# Side chains at the interface of a minibinder and a Clostridium SpoOB domain protein

The target is a SpoOB alpha-helical domain-containing protein from Clostridium, possibly a single domain of it: MRHLRQRNLKIITEIMNYLLKIGCEKIHLDYFVEHDNLNINFSCLVENLDEKSISNMKTLLSIPRRYDMEEYYWELTGDDDLDTELSLVGMMVDHVDIYYTNNNLKIHLKRLI

The starting design is a 90-residue minibinder: MSAKEKLKKLVKKLIKAKEEYKIGEEEINEVKSLTDEAVEEGITEEEIQEIIEEANKAQKKAKTKQRIGEIQPVIIILKVGKQKVKELNQ

Co-folded model of the target and the binder:
Amino acid sequence: MRHLRQRNLKIITEIMNYLLKIGCEKIHLDYFVEHDNLNINFSCLVENLDEKSISNMKTLLSIPRRYDMEEYYWELTGDDDLDTELSLVGMMVDHVDIYYTNNNLKIHLKRLI
Amino acid sequence: MSAKEKLKKLVKKLIKAKEEYKIGEEEINEVKSLTDEAVEEGITEEEIQEIIEEANKAQKKAKTKQRIGEIQPVIIILKVGKQKVKELNQ
């Protein structure tokens, strides 16, 4: 069984956990498929997010996708102590865009399906 | 040498290698195999967690997307091993 839905939900959970950890408020999620890509788009309010944090997010989320590791990724579900590591998400997505203006953080993820 | 000692040694070797050293499919399969053996031989959650923390530290010090991405599979395999140990203890 591919567990595709569970893998997509784990990506959402990992990003949500990260956003809550950095103090994001009013978190909005758009989840849709367009042109064979799953789009997972977050928008939220967060004050005083510095450029180093943005750069770190981009670096970790932009690591190459590893199809061979996807079965291992979803097996990590059910852990009591959720450790949000953006690089786990980065290995599961093909593309990331990050925008931060006027205290609005946007993270747009794409997975080719 | 026990599987857990072999696993610790292998992970330390992989995470201390210069960025030129590639962690490829052969190395990943060796980490998988040793982790499975260590779990079978009774490695504890604390012992696996110690190895995970060393790999996490190395990944946080990495300066390139490539190196971060090379270390990530090692961390994932170890975390799956830790979860298996936790399940066996329930």

The site on the target is largely helical. Leu60, Met69, Tyr72, Leu88 and Met91 offer nonpolar surface, while loops add Ile63, Pro64, Leu76 and the charged Arg66, Asp79 and Asp81. The binder meets it mainly with helix 4.

All structures and binding outcomes here are computed predictions, not measurements. Each candidate makes one or more replacements in the binder and is compared with the parent, the best design up to that point.

## Helix 4 and its neighbouring helices

What does Q59F do in helix 3, where Gln59 only grazes target Ser87?

Result: Predicted binding is about the same, and the parent stays. Phe59 reaches target Leu60, but binder Ile76 loses contact with target Met91, so the two effects may cancel.

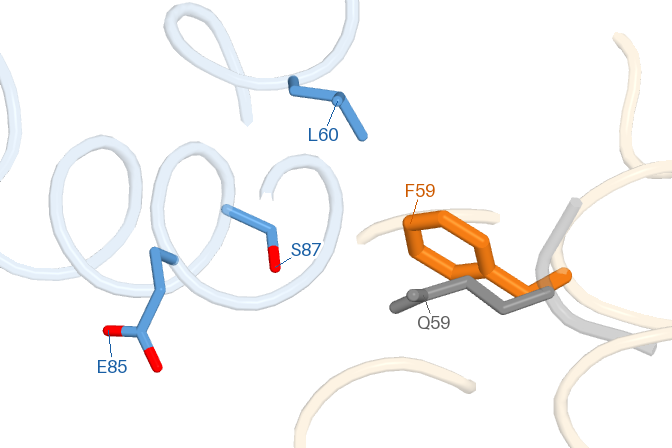
Q59F near target Leu60, Glu85 and Ser87, with the old side chain gray, the new one orange and target residues blue. Each close-up shows one of several predicted models, with close polar atoms joined by dashes; the text counts only contacts that most of the models share.

How does K32F+G69M+V80R fare? Lys32 rests on target Tyr72, Gly69 skims target Ile63 and Arg66, and Val80 lies against target Tyr72, Glu75 and Leu76.

Result: A large predicted loss. The candidate cannot be placed reliably on the target. Bulk at 69 or charge at 80 could be responsible, but neither is tested alone here.

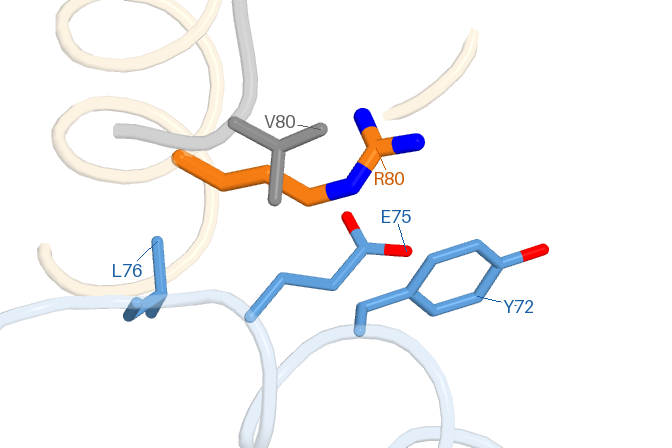
V80R beside target Tyr72, Glu75 and Leu76.

What follows from K32F+K79N+Q83H? Lys32 contacts target Tyr72, Lys79 brushes target Leu76 and Glu85, and Gln83 hydrogen-bonds to the backbone of target Glu75.

Result: This candidate is expected to be a much weaker binder, and its position is uncertain. It shares K32F with the previous candidate, which casts suspicion on that replacement without isolating it.

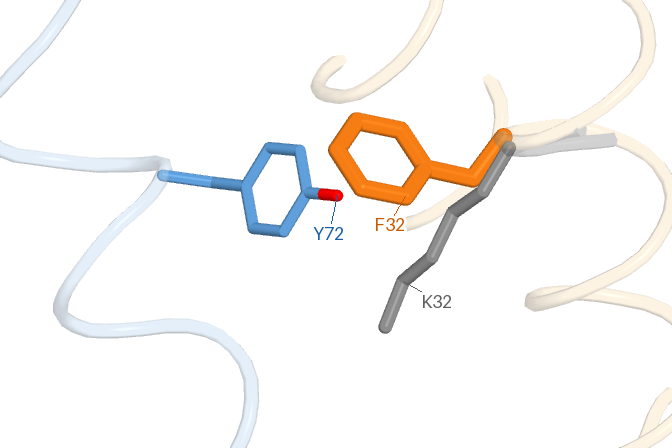
K32F laid onto the parent's pose, next to target Tyr72.

What happens with I76N, given that Ile76 nestles among target Met69, Tyr72, Leu88 and Met91?

Result: The replacement is predicted to diminish binding sharply, leaving no dependable model of the complex. A polar amide probably gives up its water in this greasy patch and gets little in return.

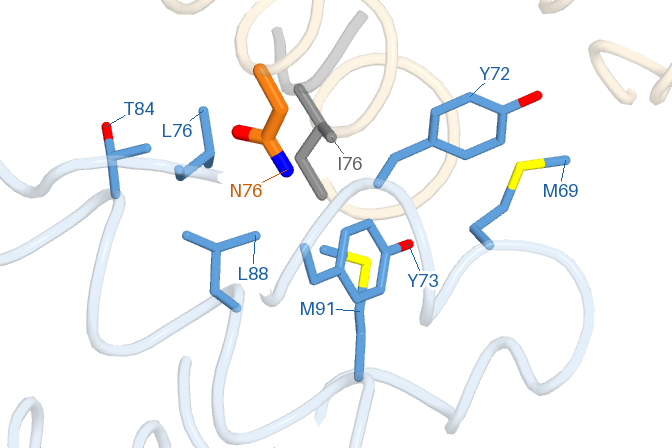
I76N among target Met69, Tyr72, Leu88 and Met91.

How does N56D affect the design, when Asn56 in helix 3 has no lasting contact with the target?

Result: Essentially no predicted change. Asp56 also finds no steady partner, which is probably why the added charge matters little.

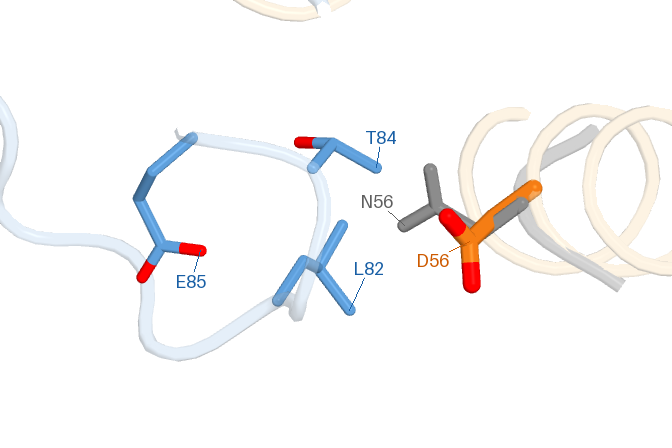
N56D with target Leu82, Thr84 and Glu85.

What comes of K32I+K65L, where the lysines lean on target Tyr72 and Ser62, respectively?

Result: Binding is expected to match the parent's. Ile32 keeps target Tyr72, Leu65 touches target Ile63 as well as Ser62, and binder Lys79 gains a salt bridge to target Asp81. The added contacts bring no evident benefit.

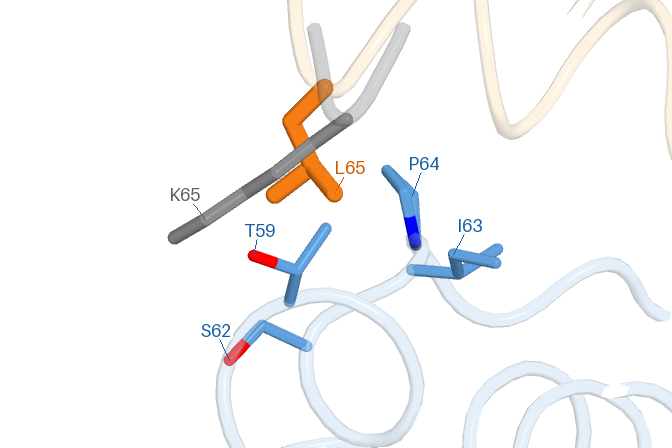
K65L near target Thr59, Ser62, Ile63 and Pro64.

What about K32R+P73I+Q83V? Lys32 meets target Tyr72, Pro73 sits against target Met69 and Met91, and Gln83 bonds to the backbone of target Glu75.

Result: The prediction hardly moves. Arg32 adds a salt bridge to target Asp68 and a hydrogen bond to Tyr72, Ile73 shifts to target Arg66, and Val83 gives up the backbone bond. Binder Glu25 pairs with target Arg66 but also nears the like-charged Asp68. These effects may offset one another.

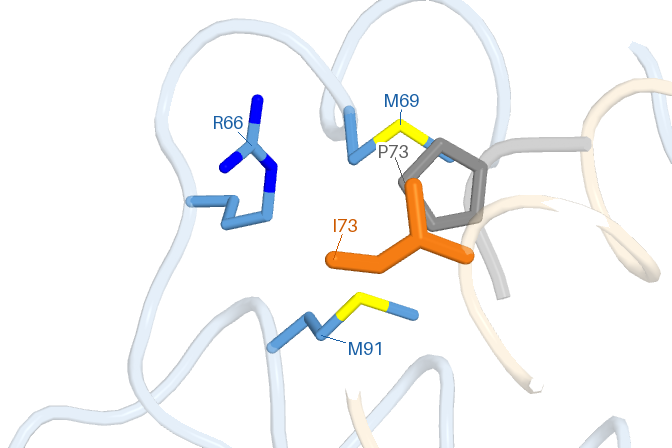
P73I with target Arg66, Met69 and Met91.

What is the effect of K86H, at a helix 4 lysine with no steady target partner?

Result: Predicted binding stays level, presumably because His86 has no persistent contact either.

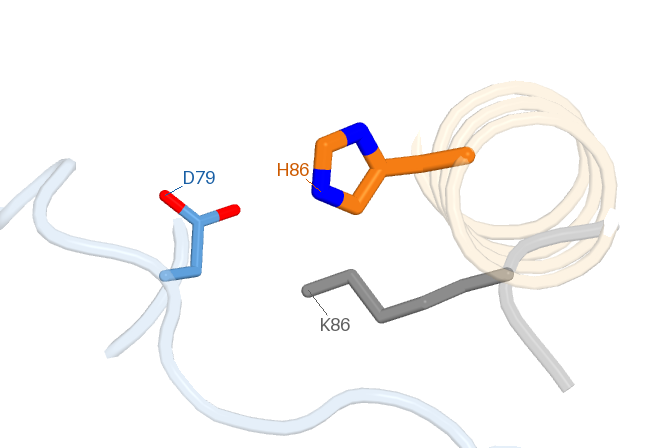
K86H and target Asp79.

## The helix 4 face, from target Ile63 to Leu76

How does Q72I+I76Y+V80E compare? Gln72 hydrogen-bonds to target Ser87 and touches Met91, Ile76 occupies the patch around target Met69, and Val80 meets target Tyr72, Glu75 and Leu76.

Result: A predicted loss, with no trustworthy placement, so the starting design remains the parent. Plausible causes include removing a hydrogen-bonding group, crowding the patch and putting an acid near target Glu75.

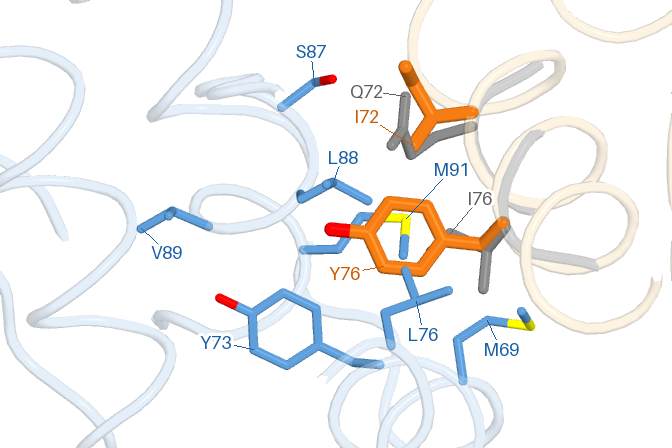
I76Y and Q72I laid onto the parent's pose, with target Met69, Ser87, Leu88 and Met91.

What does Q59F+I68M+V80L do? Gln59 grazes target Ser87, Ile68 lies on target Leu60 and Ile63, and Val80 on target Tyr72, Glu75 and Leu76.

Result: The combination is predicted to boost binding greatly and becomes the parent. Phe59 covers target Leu60 and Ile63, Met68 meets target Thr59 and Ile63, and Leu80 keeps valine's partners, perhaps fitting them more snugly. The backbone of binder Gly69 also bonds to target Arg66. Q59F alone is neutral, so the gain seems to need at least one of its companions.

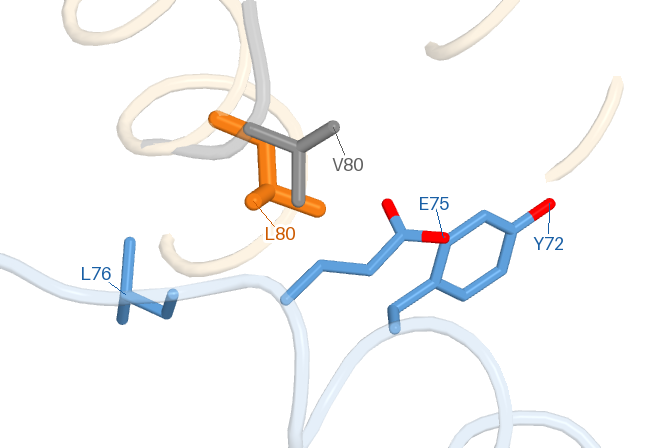
V80L against target Tyr72, Glu75 and Leu76.

What happens with G69I, where the glycine backbone hydrogen-bonds to target Arg66?

Result: A far weaker binder is expected. Ile69 keeps that bond and touches target Pro64, but binder Ile23 loses its backbone bond to target Arg66, and binder Met68 leaves target Ile63. Although other contacts form, the branched side chain probably pushes the binder out of its favored seating.

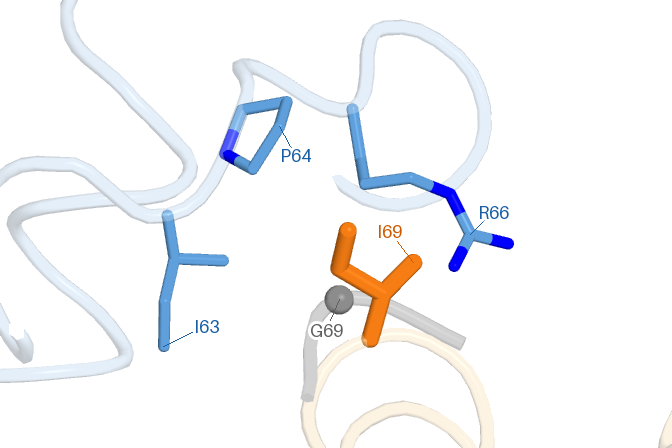
G69I beside target Ile63, Pro64 and Arg66.

How does L80Q fare, with Leu80 seated against target Tyr72, Glu75 and Leu76?

Result: The predicted loss is large. Gln80 retains only target Leu76, binder Ile77 leaves target Tyr72, and binder Gln83 loses its bonds to the target backbone at Glu75 and Thr77. A polar side chain appears to suit this spot poorly and to unsettle its neighbours.

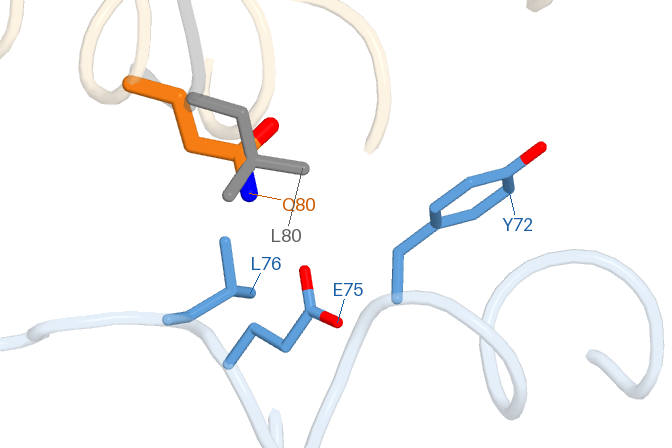
L80Q with target Tyr72, Glu75 and Leu76.

And what of L80M, at the same leucine with the same target partners?

Result: Methionine is predicted to diminish binding, though less than glutamine. Met80 holds only target Tyr72, and binder Gln83 loses its bond to the backbone of target Glu75. Leucine's branched shape seems to matter alongside its nonpolar character.

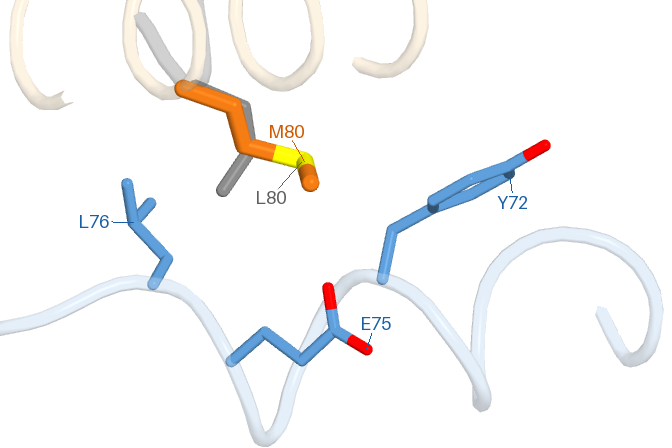
L80M with target Tyr72, Glu75 and Leu76.

## Around the target's Pro64 and Arg66 loop

What comes of E70D+P73A? Glu70 makes only glancing contact with target Arg66, while Pro73 rests on target Met69 and Met91.

Result: A predicted gain, and both replacements are carried forward. Asp70 forms a salt bridge with target Arg66, and Ala73 touches target Arg66 and Met69, though binder Gly69 loses its bond to that arginine. The charge pair may help, as may removing a proline from a helix; their shares cannot be separated.

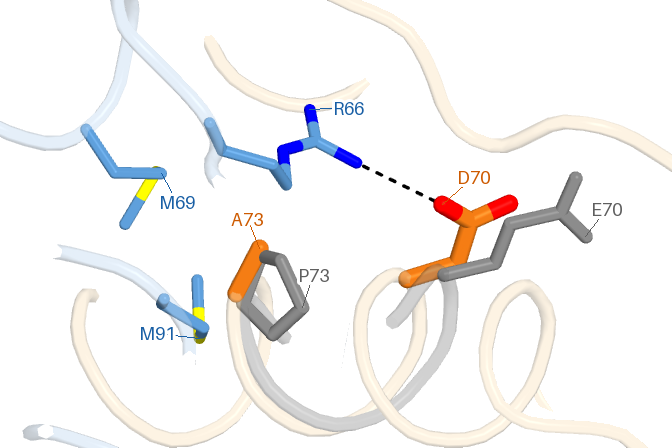
P73A and E70D near target Arg66, Met69 and Met91.

What does K65V change, where Lys65 lies against target Ser62?

Result: This candidate is expected to be a stronger binder and takes over as parent. Val65 sits on target Pro64 instead. A compact nonpolar side chain may suit that ring, which the earlier Leu65 does not engage.

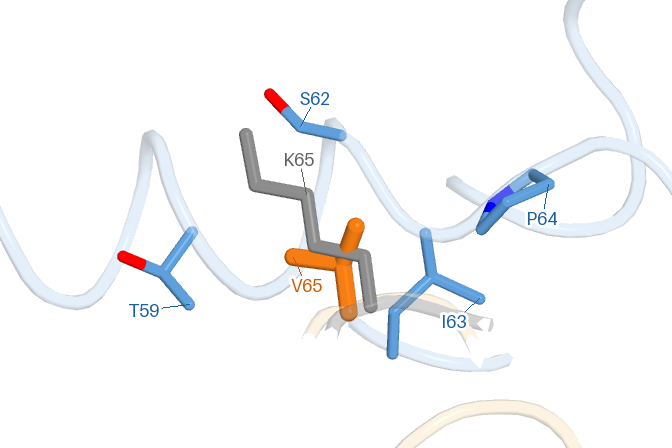
K65V near target Ser62, Ile63 and Pro64.

## The nonpolar patches and their edges

How does F59L+I76Y compare? In this parent, Phe59 touches target Leu60 and Asp83, and Ile76 touches target Met69 and Met91.

Result: The pair brings a predicted loss. Leu59 has no steady contact, while Tyr76 trades target Met91 for Tyr72, Tyr73, Leu76 and Leu88 and hydrogen-bonds to the target backbone. These new contacts apparently fail to repay the missing phenylalanine, or the cost of fitting a tyrosine.

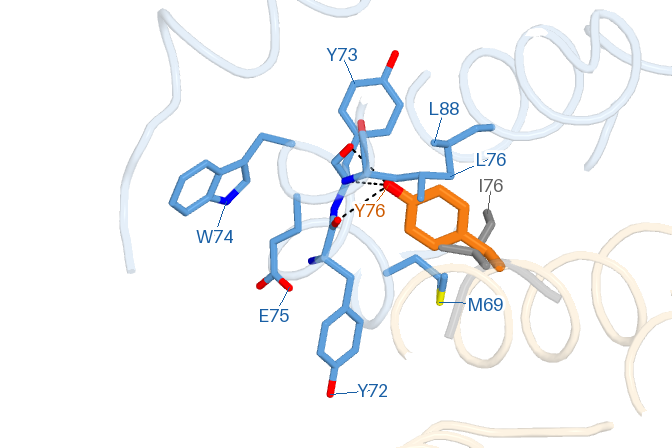
I76Y among target Met69, Tyr72, Tyr73, Leu76 and Leu88.

What follows from M68F+A73R, with Met68 on target Thr59 and Ile63, and Ala73 on target Arg66 and Met69?

Result: These replacements are predicted to diminish binding greatly, and no reliable arrangement emerges. Arg73 might repel target Arg66, or the rigid Phe68 might fit poorly. Size at 73 is a less convincing explanation, since an earlier candidate tolerates isoleucine there.

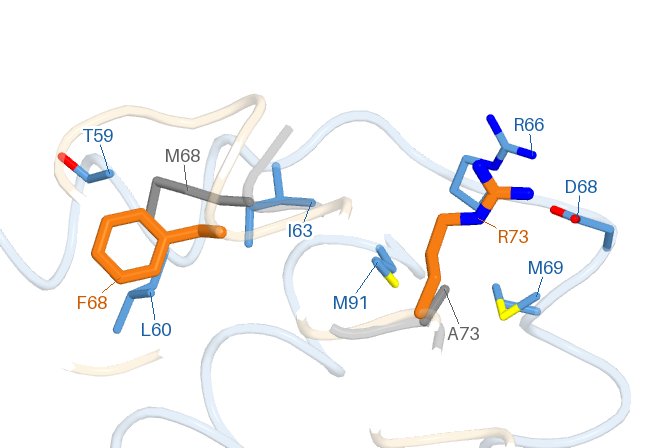
A73R and M68F with target Thr59, Ile63, Arg66 and Met69.

What about I23S+L80A? The backbone of Ile23, in a binder loop, bonds to target Arg66, and Leu80 contacts target Tyr72, Glu75 and Leu76.

Result: A large predicted loss. Ser23 has no stable contact, Ala80 reaches only target Tyr72, and binder Ile77 slips off that ring. Alanine is probably too short, consistent with the other results at 80, but the lost loop bond may contribute.

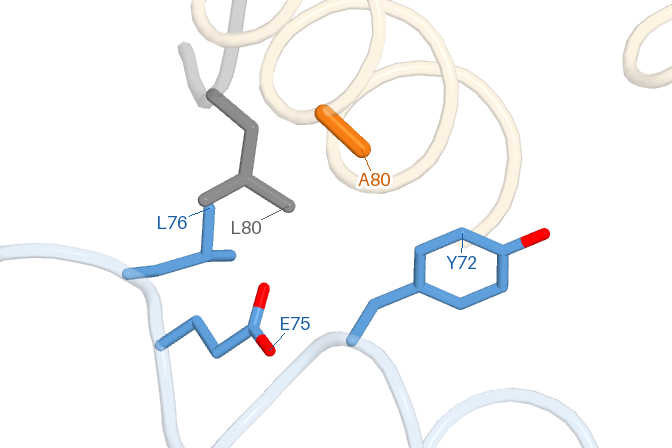
L80A beside target Tyr72, Glu75 and Leu76.

How does M1P+N29K+V65K fare? Met1 has no regular target contact, Asn29 skims target Tyr72, and Val65 rests on target Pro64.

Result: Predicted binding is about unchanged, and the parent stays. Pro1 and Lys29 add no firm contact, Lys65 returns to target Ser62, and binder Lys79 picks up target Leu76. The contacts do not clearly explain why undoing K65V costs so little; valine's advantage may depend on context.

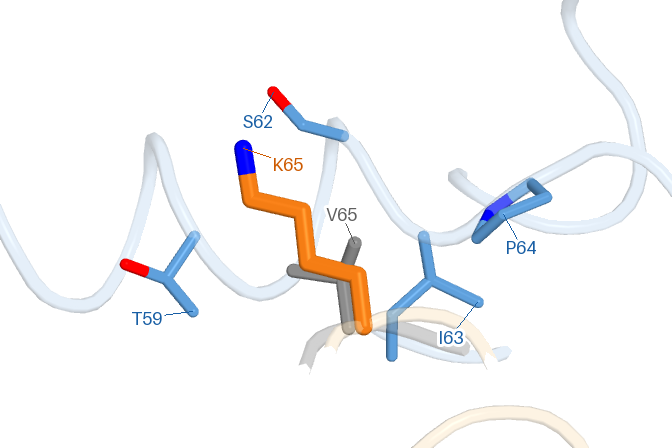
V65K near target Ser62, Ile63 and Pro64.

## The whole interface

The best design carries Q59F+K65V+I68M+E70D+P73A+V80L. It has a confidently modelled interface and is expected to be a much stronger binder than the starting design.

Its sequence is: MSAKEKLKKLVKKLIKAKEEYKIGEEEINEVKSLTDEAVEEGITEEEIQEIIEEANKAFKKAKTVQRMGDIQAVIIILKLGKQKVKELNQ

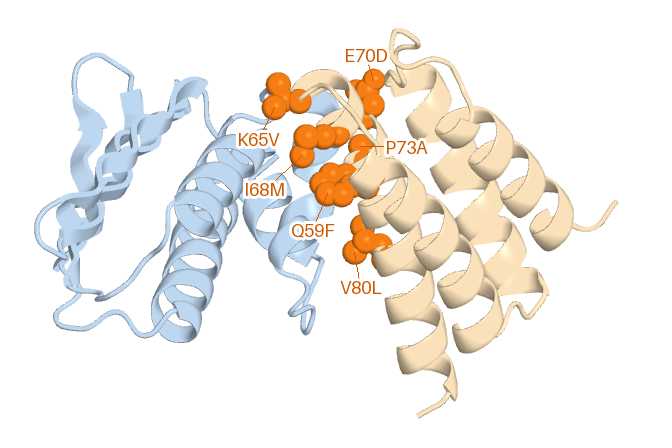
The final complex, with the target pale blue, the binder pale orange and side chains that differ from the start as orange spheres.

The predictions favor a nonpolar stripe along binder helix 4, with Ile76 on target Met69 and Met91, Ile77 on target Met69 and Tyr72, and Leu80 on target Tyr72, Glu75 and Leu76. Single replacements give the clearest support to isoleucine at 76, leucine at 80 and glycine at 69.

Toward the target's Leu60 to Pro64 stretch, they favor an aromatic Phe59, a flexible Met68 and, less certainly, a compact Val65. Near target Arg66, they favor an acidic Asp70 with a small Ala73. Apart from Val65, these replacements earn their place in groups.

Polar contacts border the stripe in the model: binder Gln72 bonds to target Thr84, binder Lys79 pairs with target Asp79 and Asp81, and binder Gln83 bonds to target Glu75 and Thr77. Their individual worth is untested.

The predictions argue against polar amides at binder positions 76 and 80, methionine at 80 and bulk at 69. Tyrosine at 76, alanine or a charge at 80, phenylalanine at 32 or 68 and arginine at 73 also merit caution, though each is seen only alongside other replacements.